Student: What surface does this 91-residue minibinder cover on its target, the DDE Tnp4 domain of the human putative nuclease HARBI1?

Target: VDCIHVAIKAPNAEDLSYVNRKGLHSLNCLMVCDIRGTLMTVETNWPGSLQDCAVLQQSSLSSQFEAGMHKDSWLLGDSSFFLRTWLMTPLHIPETPAEYRYNMAHSATHSVIEKTFRTLCSRFRCLDGSKGALQYSPEKSSHIILACCVLHN

Starting binder: RKFDFDEDDIDEEEIESMDDGGEDLEEIIEVFARKVKNKNEDQIVSLLAEFFIVVGLSKKFFLKLLYVVKKQHGYEKFLSVLKRLKKILNN

The two are predicted to dock like this:
């Protein structure tokens, strides 16, 4: 599991809820992929001011895991998320060889979603902030992002 | 939401004039066109159904996707795809 910011045009001059930490208007998109990079979960309509941990905490995804709907499975997340019984995160300060091996294995597996994000942005230039922002309302922009995700799979 | 598309909704002249959704929507349509060019009818129906259910874009945008199918695969297959979508999505 990871989050990606997709740049959007300011929805109105007074609304700062979409302004992220870099001072850009964005949607914060929560995504889960499998080991092949196929997207399994996509939630695209979170305001860019909301941090990744808060997005996950409020998400339908976390509610499903807390309700036991995904028995015998778990997610890998980066250090921006809090550890849960269903969410594995890196160790902040590994000290033993075993802890370093854990962090290396976690990084190797989690890199799949990082590659998936690069592939998405390579195929769909509207998701790449270097080409500018989506020039639509947050709702329409979230639907465009969903369309890209459907086509990615 | 209801799937209410008919074969008569596809007007080539209207479709060509419809959109100024910008380069972003045209990019999506081009990727869709490449993706469905070599797919069979079952795969086309599955992709369009997923698109309709998951993606809340306008009726006009979805008509453009249907037009791509008609142009690439012919009228007969287009009609079969449309009939199957109506059956799947209106149940």
């Amino acid at each position: 599991v990871d989050c990606i910011h997709v740049a959007i045009k300011a929805p109105n001059a007074e609304d700062l809820s979409y302004v992220n930490r870099k001072g850009l208007h964005s949607l914060n998109c929560l995504m889960v992929c499998d080991i092949r990079g196929t997207l399994m979960t996509v939630e695209t309509n979170w305001p860019g001011s909301l941090q990744d941990c808060a997005v996950l905490q409020q998400s339908s995804l976390s509610s499903q895991f807390e309700a036991g709907m995904h028995k015998d499975s778990w997610l890998l997340g980066d250090s921006s998320f809090f550890l849960r019984t269903w969410l594995m995160t890196p160790l902040h300060i590994p000290e033993t060889p075993a802890e370093y091996r854990y962090n290396m294995a976690h990084s190797a597996t989690h890199s799949v979603i990082e590659k998936t994000f690069r592939t998405l942005c390579s195929r769909f230039r509207c998701l790449d902030g270097s080409k500018g922002a989506l020039q639509y309302s947050p709702e329409k922009s979230s639907h465009i992002i969903l369309a890209c995700c459907v086509l990615h799979n | 939401r209801k799937f209410d598309f008919d074969e008569d909704d596809i007007d080539e002249e209207e479709i060509e004039s419809m959109d100024d959704g910008g380069e972003d929507l045209e990019e999506i349509i081009e990727v869709f066109a490449r993706k469905v060019k070599n797919k069979n009818e079952d795969q086309i129906v599955s992709l369009l159904a997923e698109f309709f259910i998951v993606v809340g874009l306008s009726k006009k945008f979805f008509l453009k996707l249907l037009y791509v199918v008609k142009k690439q695969h012919g009228y007969e297959k287009f009609l079969s795809v449309l009939k199957r979508l109506k059956k799947i999505l209106n149940n």

Tutor: It covers a largely hydrophobic helical face, including target residues I144, A147, V150 and L151, with F124, R125, Y136 and H143 nearby. The binder meets it with helices 2 and 3 and adjoining loops. All structures and outcomes here are computed rather than measured.

Student: Binder I29, in helix 2, has no stable target contact. What does I29V do to the interaction?

Tutor: Nothing notable; the predicted interaction holds. Valine also stays clear of the target, which probably explains the tolerance, although binder E27 loses contact with target F124. The starting design remains the running best.

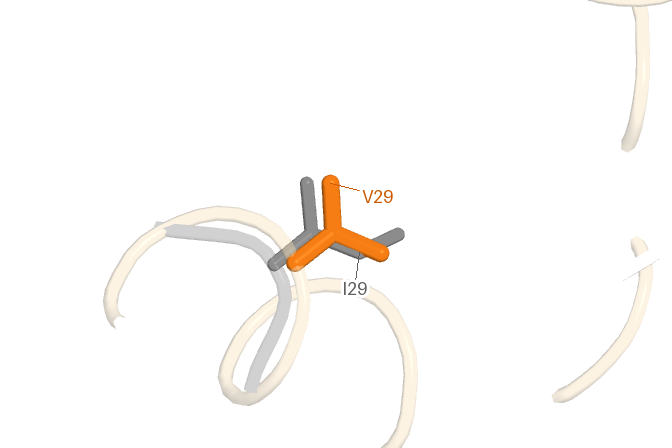
I29V, with the old side chain gray and the new one orange; target residues, blue in close-ups, are too distant to appear here. Dashes in these pictures mark polar contacts in a single prediction; the text goes by what most predictions agree on, which may be fewer bonds.

Student: Binder L25, in helix 2, rests against target I144. Does L25Y weaken binding?

Tutor: No, predicted binding looks unaffected. Tyrosine keeps that contact and hydrogen-bonds to target K140. Elsewhere a salt bridge to target R125 appears while packing against C148 and H143 is lost, so gains and losses may cancel. Leucine stays.

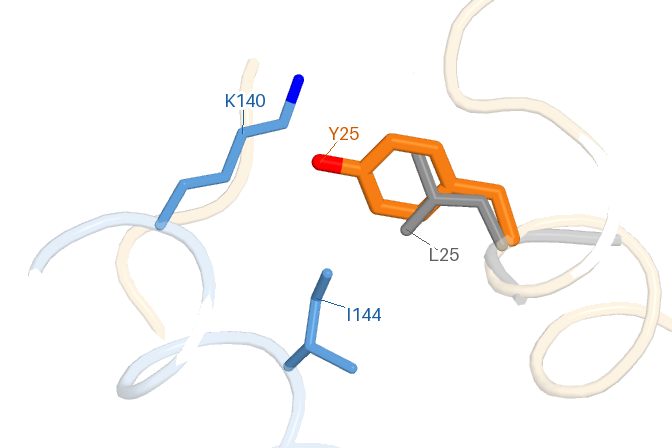
L25Y beside target K140 and I144.

Student: Binder E27, in helix 2, touches target F124 and R125 and hydrogen-bonds to the R125 backbone. Binder loop residue V55 touches target L146 and A147. True or false: E27W+V55S and the running best bind about equally?

Tutor: False; the mutant is predicted to bind far worse and is dropped. It cannot be placed reliably on the target. Tryptophan may crowd its site and serine may give up hydrophobic contact, but their effects cannot be separated.

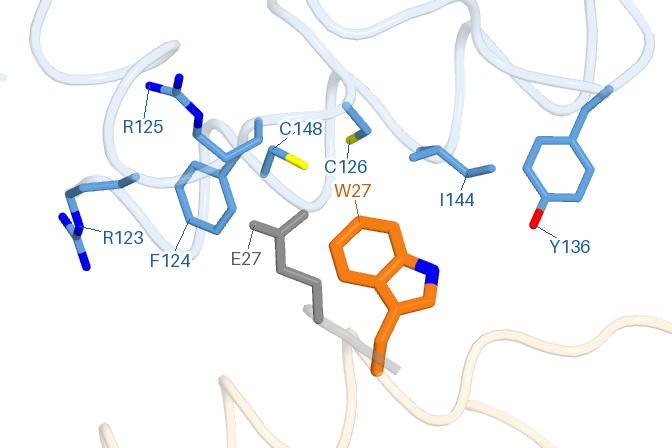
E27W amid target residues including F124, R125 and C126.

Student: Binder F51, in helix 3, lies against target A147, V150 and L151. Is F51L favourable or unfavourable?

Tutor: Neither; it looks neutral in the prediction and is not kept. Leucine holds A147 and V150 but misses L151, which binder L47 now reaches. A smaller hydrophobic residue apparently suffices.

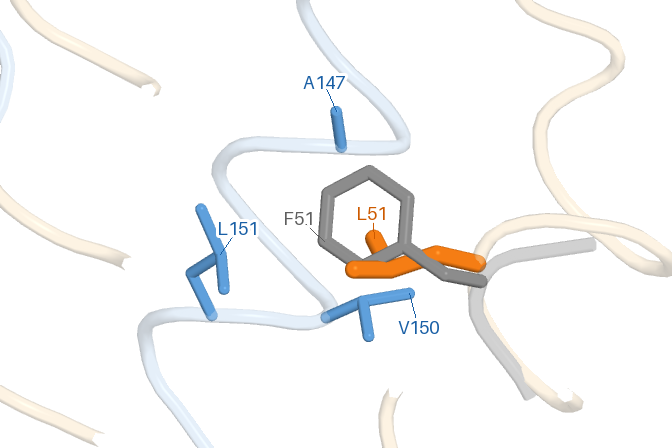
F51L with target A147, V150 and L151.

Student: The backbone of binder loop residue G21 hydrogen-bonds to target Y136. Does G21V help or hurt?

Tutor: Neither, as modelled, so glycine stays. Valine loses the bond and only grazes target K140, suggesting that the bond contributes little.

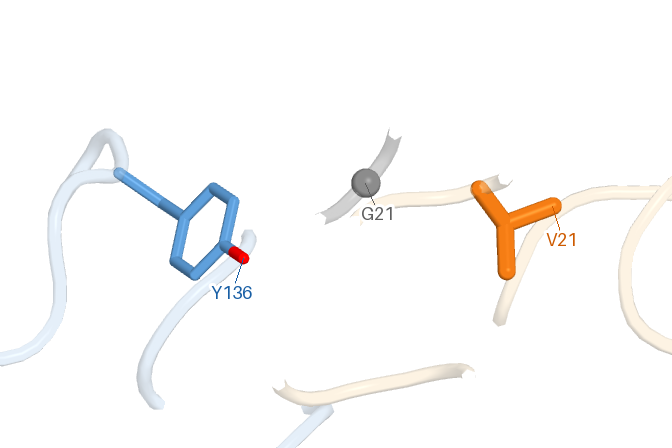
G21V near target Y136.

Student: Binder F32, in helix 2, contacts target L151. What does F32L do to the interaction?

Tutor: It greatly loosens the predicted interaction and is discarded. No dependable bound arrangement emerges. The aromatic ring may be needed to cover L151 or to support the binder's own fold.

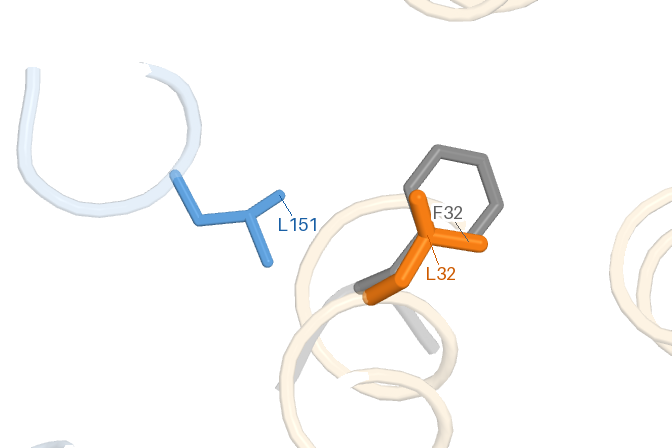
F32L beside target L151.

Student: Binder E50, in helix 3, leans on target V150. Does E50V weaken binding?

Tutor: Yes, it is predicted to, so glutamate stays. Valine still touches V150, and the contacts offer no clear explanation. Glutamate's charge or greater preference for helices could matter.

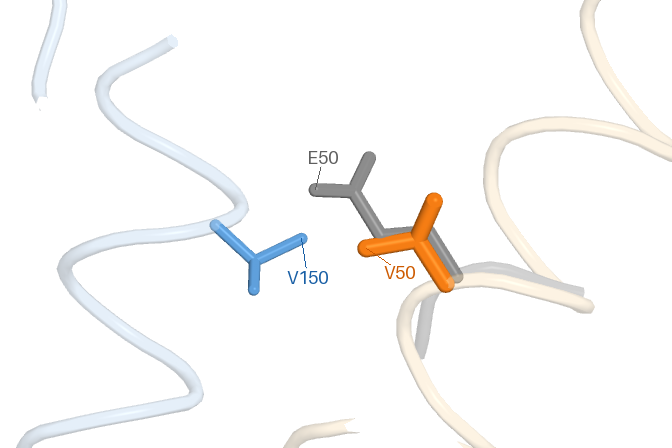
E50V next to target V150.

Student: Binder I28, in helix 2, sits among target I144, A147, C148 and L151, while E50 touches target V150. I claim I28W+E50Y binds about as well as the running best. True or false?

Tutor: False; predicted binding is far worse, and neither substitution is kept. The complex is too uncertain to read contacts from. Tryptophan may be too large for isoleucine's niche, but replacing E50 has already proved costly in the predictions, so either could contribute.

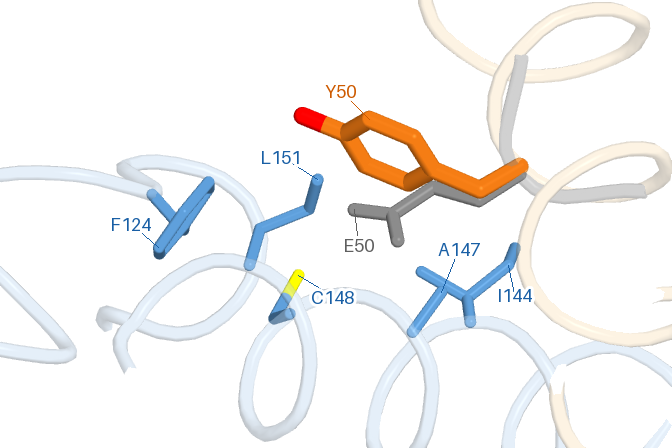
E50Y, with the old binder laid onto the new pose and target F124, I144, A147, C148 and L151 drawn.

Student: Binder G56, in the loop after helix 3, makes a backbone hydrogen bond to target H143. Is G56E favourable or unfavourable?

Tutor: Favourable, by a large computed margin, and this mutant becomes the running best. Glutamate keeps the bond and also lies against H143, while binder L57 gains contact with target I144. A side chain here probably adds contact surface, and may steady a loop that glycine leaves flexible.

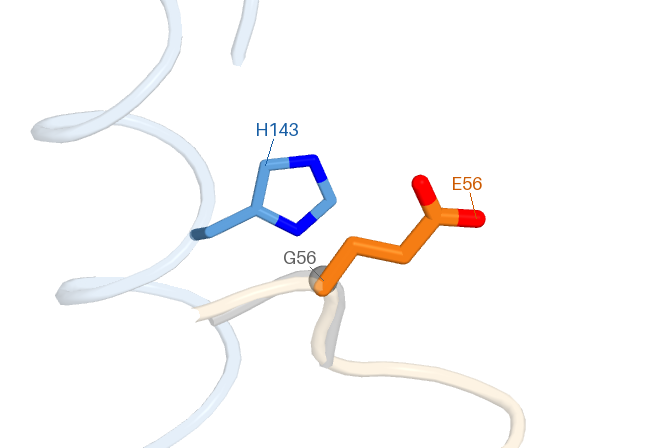
G56E beside target H143.

Student: With E56 in place, binder G21 still bonds to target Y136. Does G21Y help or hurt?

Tutor: Neither, in the prediction, and it is not adopted. Tyrosine finds no lasting target contact, again suggesting that the backbone bond is dispensable.

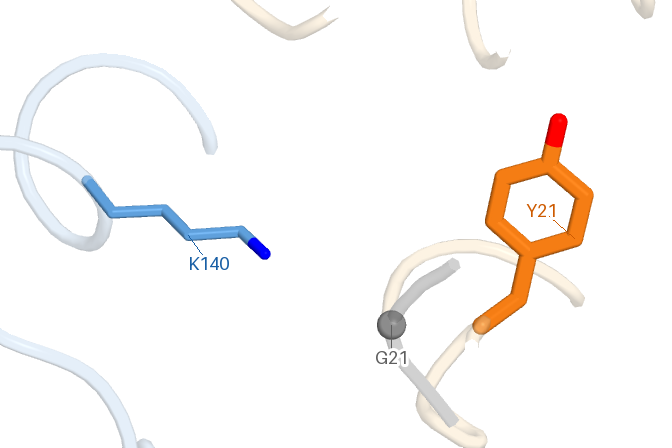
G21Y with target K140.

Student: Binder L47, in helix 3, only brushes target V150. What does L47E do to the interaction?

Tutor: It loosens the modelled interaction, so leucine stays. Glutamate skims target V150 and L151, and binder L57 loses its hold on target H143 and I144. A charge is probably unwelcome beside this hydrophobic patch.

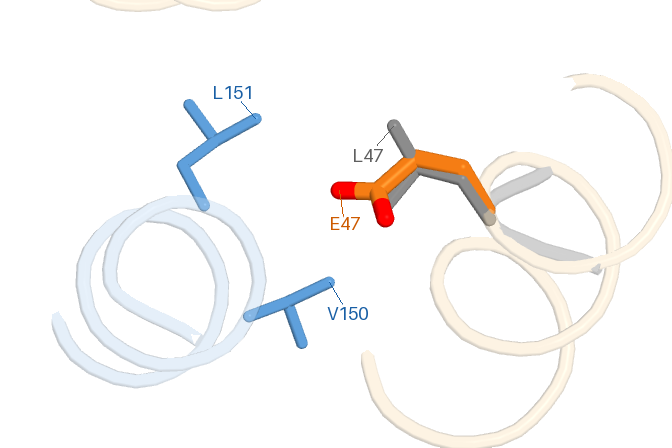
L47E near target V150 and L151.

Student: Binder K35, in helix 2, lies along target L151 and hydrogen-bonds to its backbone. Does K35T weaken binding?

Tutor: Yes, predicted binding falls, and lysine is retained. Threonine bonds to target R123 instead and loses both interactions with L151. It seems too short to supply lysine's combination of a hydrocarbon stem and a distant hydrogen-bond donor.

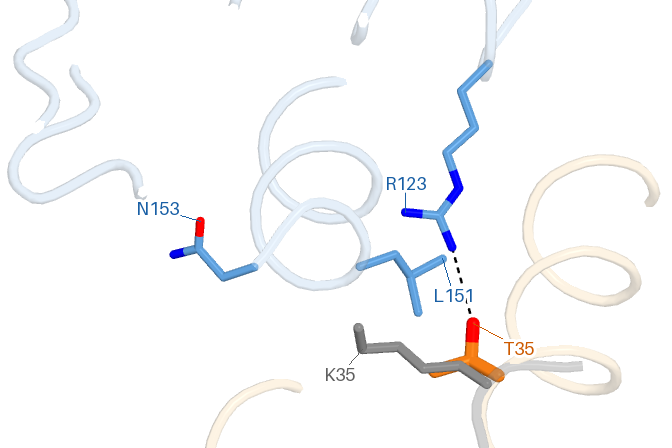
K35T with target R123, L151 and N153.

Student: Take the same lysine against target L151. True or false: K35A and the running best bind about equally?

Tutor: False; the mutant is expected to bind far worse and is set aside. Its position on the target is unresolved. Alanine has neither reach nor a side-chain donor, which may explain why it fares worse than threonine.

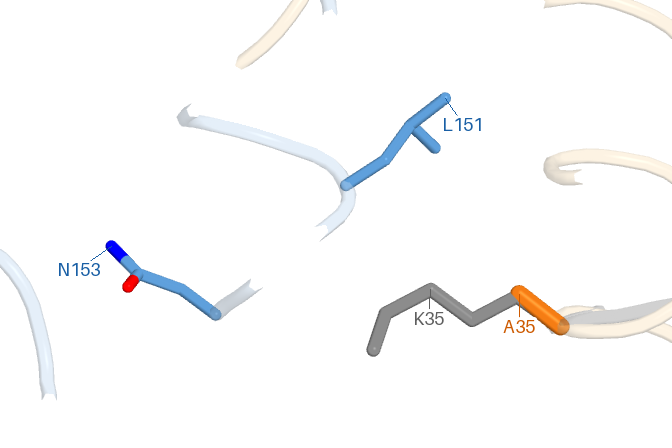
K35A with target L151 and N153.

Student: Back at binder L47, with its faint contact to target V150, is L47Y favourable or unfavourable?

Tutor: Strongly unfavourable in the prediction, so it is rejected. Tyrosine reaches target L151, but binder D24 loses a hydrogen bond to target Y136, and binder I28 and E50 lose target A147 and V150 respectively. The ring may shift the helices. Together with L47E, this suggests a need for a moderately sized nonpolar residue.

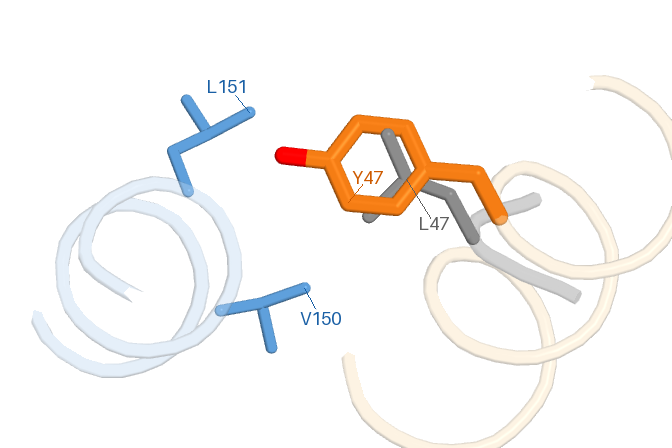
L47Y beside target V150 and L151.

Student: Does G21V help or hurt now that the binder carries E56, given glycine's bond to target Y136?

Tutor: Neither; computed binding is about the same, and glycine remains. Valine makes no persistent contact, and binder E27 again loses its contact with target F124 and its bond to the R125 backbone, apparently at little cost.

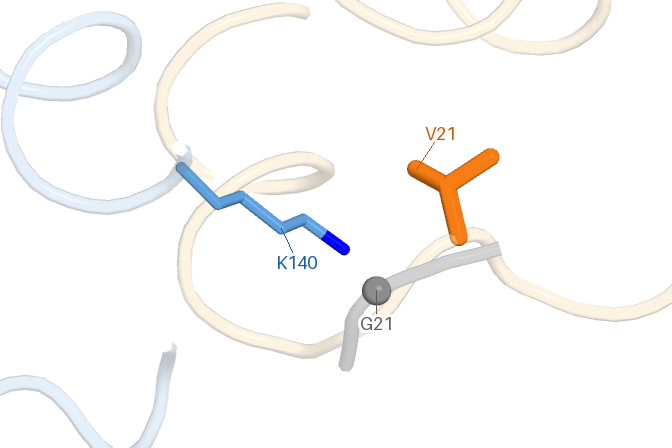
G21V with target K140.

Student: Binder F51 touches target A147, V150 and L151, while binder E56 touches and bonds to target H143. What does F51L+E56D do to the interaction?

Tutor: It tightens the predicted interaction slightly, and both substitutions enter the running best. Leucine touches only V150, with binder L47 taking up L151. Aspartate keeps the backbone bond to H143 without the packing, so that packing may be inessential. F51L was neutral in the starting design and E56D is untested alone, so neither can claim the small gain.

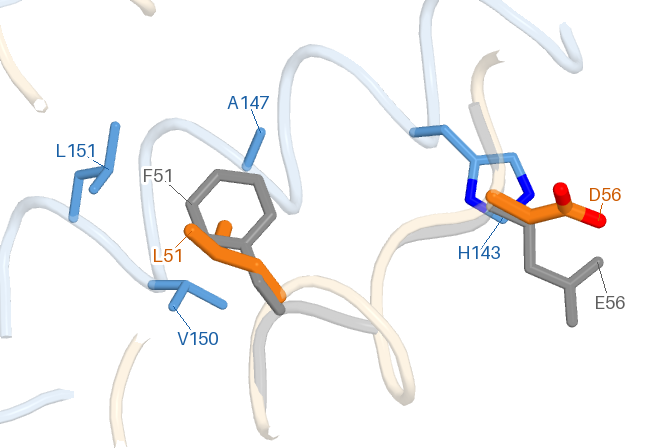
F51L+E56D with target H143, A147, V150 and L151.

Student: Binder D24, in helix 2, contacts target C126, L134 and Y136, and hydrogen-bonds to Y136. Does D24A weaken binding?

Tutor: No, it strengthens predicted binding and becomes the running best. Alanine gives up the bond and L134, still touches C126 and Y136, and gains target I144. Removing a charge from these mostly nonpolar surroundings probably outweighs the lost bond, and alanine also suits a helix.

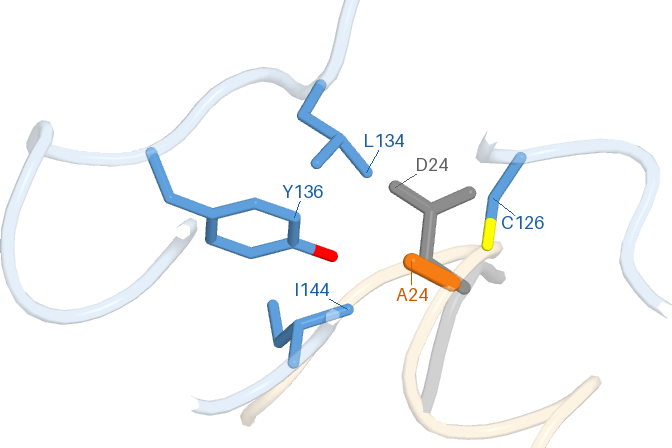
D24A among target C126, L134, Y136 and I144.

Student: Which design is best overall?

Tutor: The one carrying D24A+F51L+G56D relative to the start. It is predicted to bind far better than the starting design, with a confidently modelled interface.

Final binder: RKFDFDEDDIDEEEIESMDDGGEALEEIIEVFARKVKNKNEDQIVSLLAELFIVVDLSKKFFLKLLYVVKKQHGYEKFLSVLKRLKKILNN

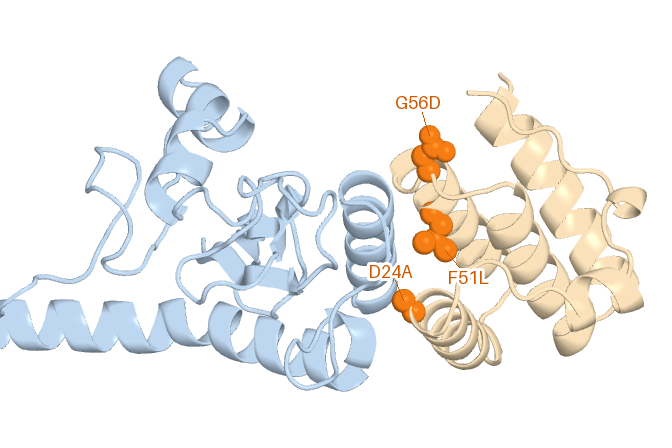
The final complex, with the target pale blue, the binder pale orange and side chains that differ from the start as orange spheres.

Student: What does this target want from a binder?

Tutor: The predictions favour hydrophobic coverage of target I144, A147, V150 and L151, supplied by binder L25, I28, V31, F32, L47, L51, V54 and V55. Near target L151, they prefer phenylalanine at binder position 32, lysine at 35 and leucine at 47. Elsewhere on the binder they favour small, uncharged alanine at 24, glutamate over valine at 50, and glutamate or aspartate over glycine at 56, beside target H143. Binder positions 21, 25, 29 and 51 tolerate the substitutions tried.

They argue against shortening F32 or K35, putting an acid or a bulky ring at 47, and the pairs E27W+V55S and I28W+E50Y. Fit to this nonpolar surface appears to matter more than simply adding hydrogen bonds.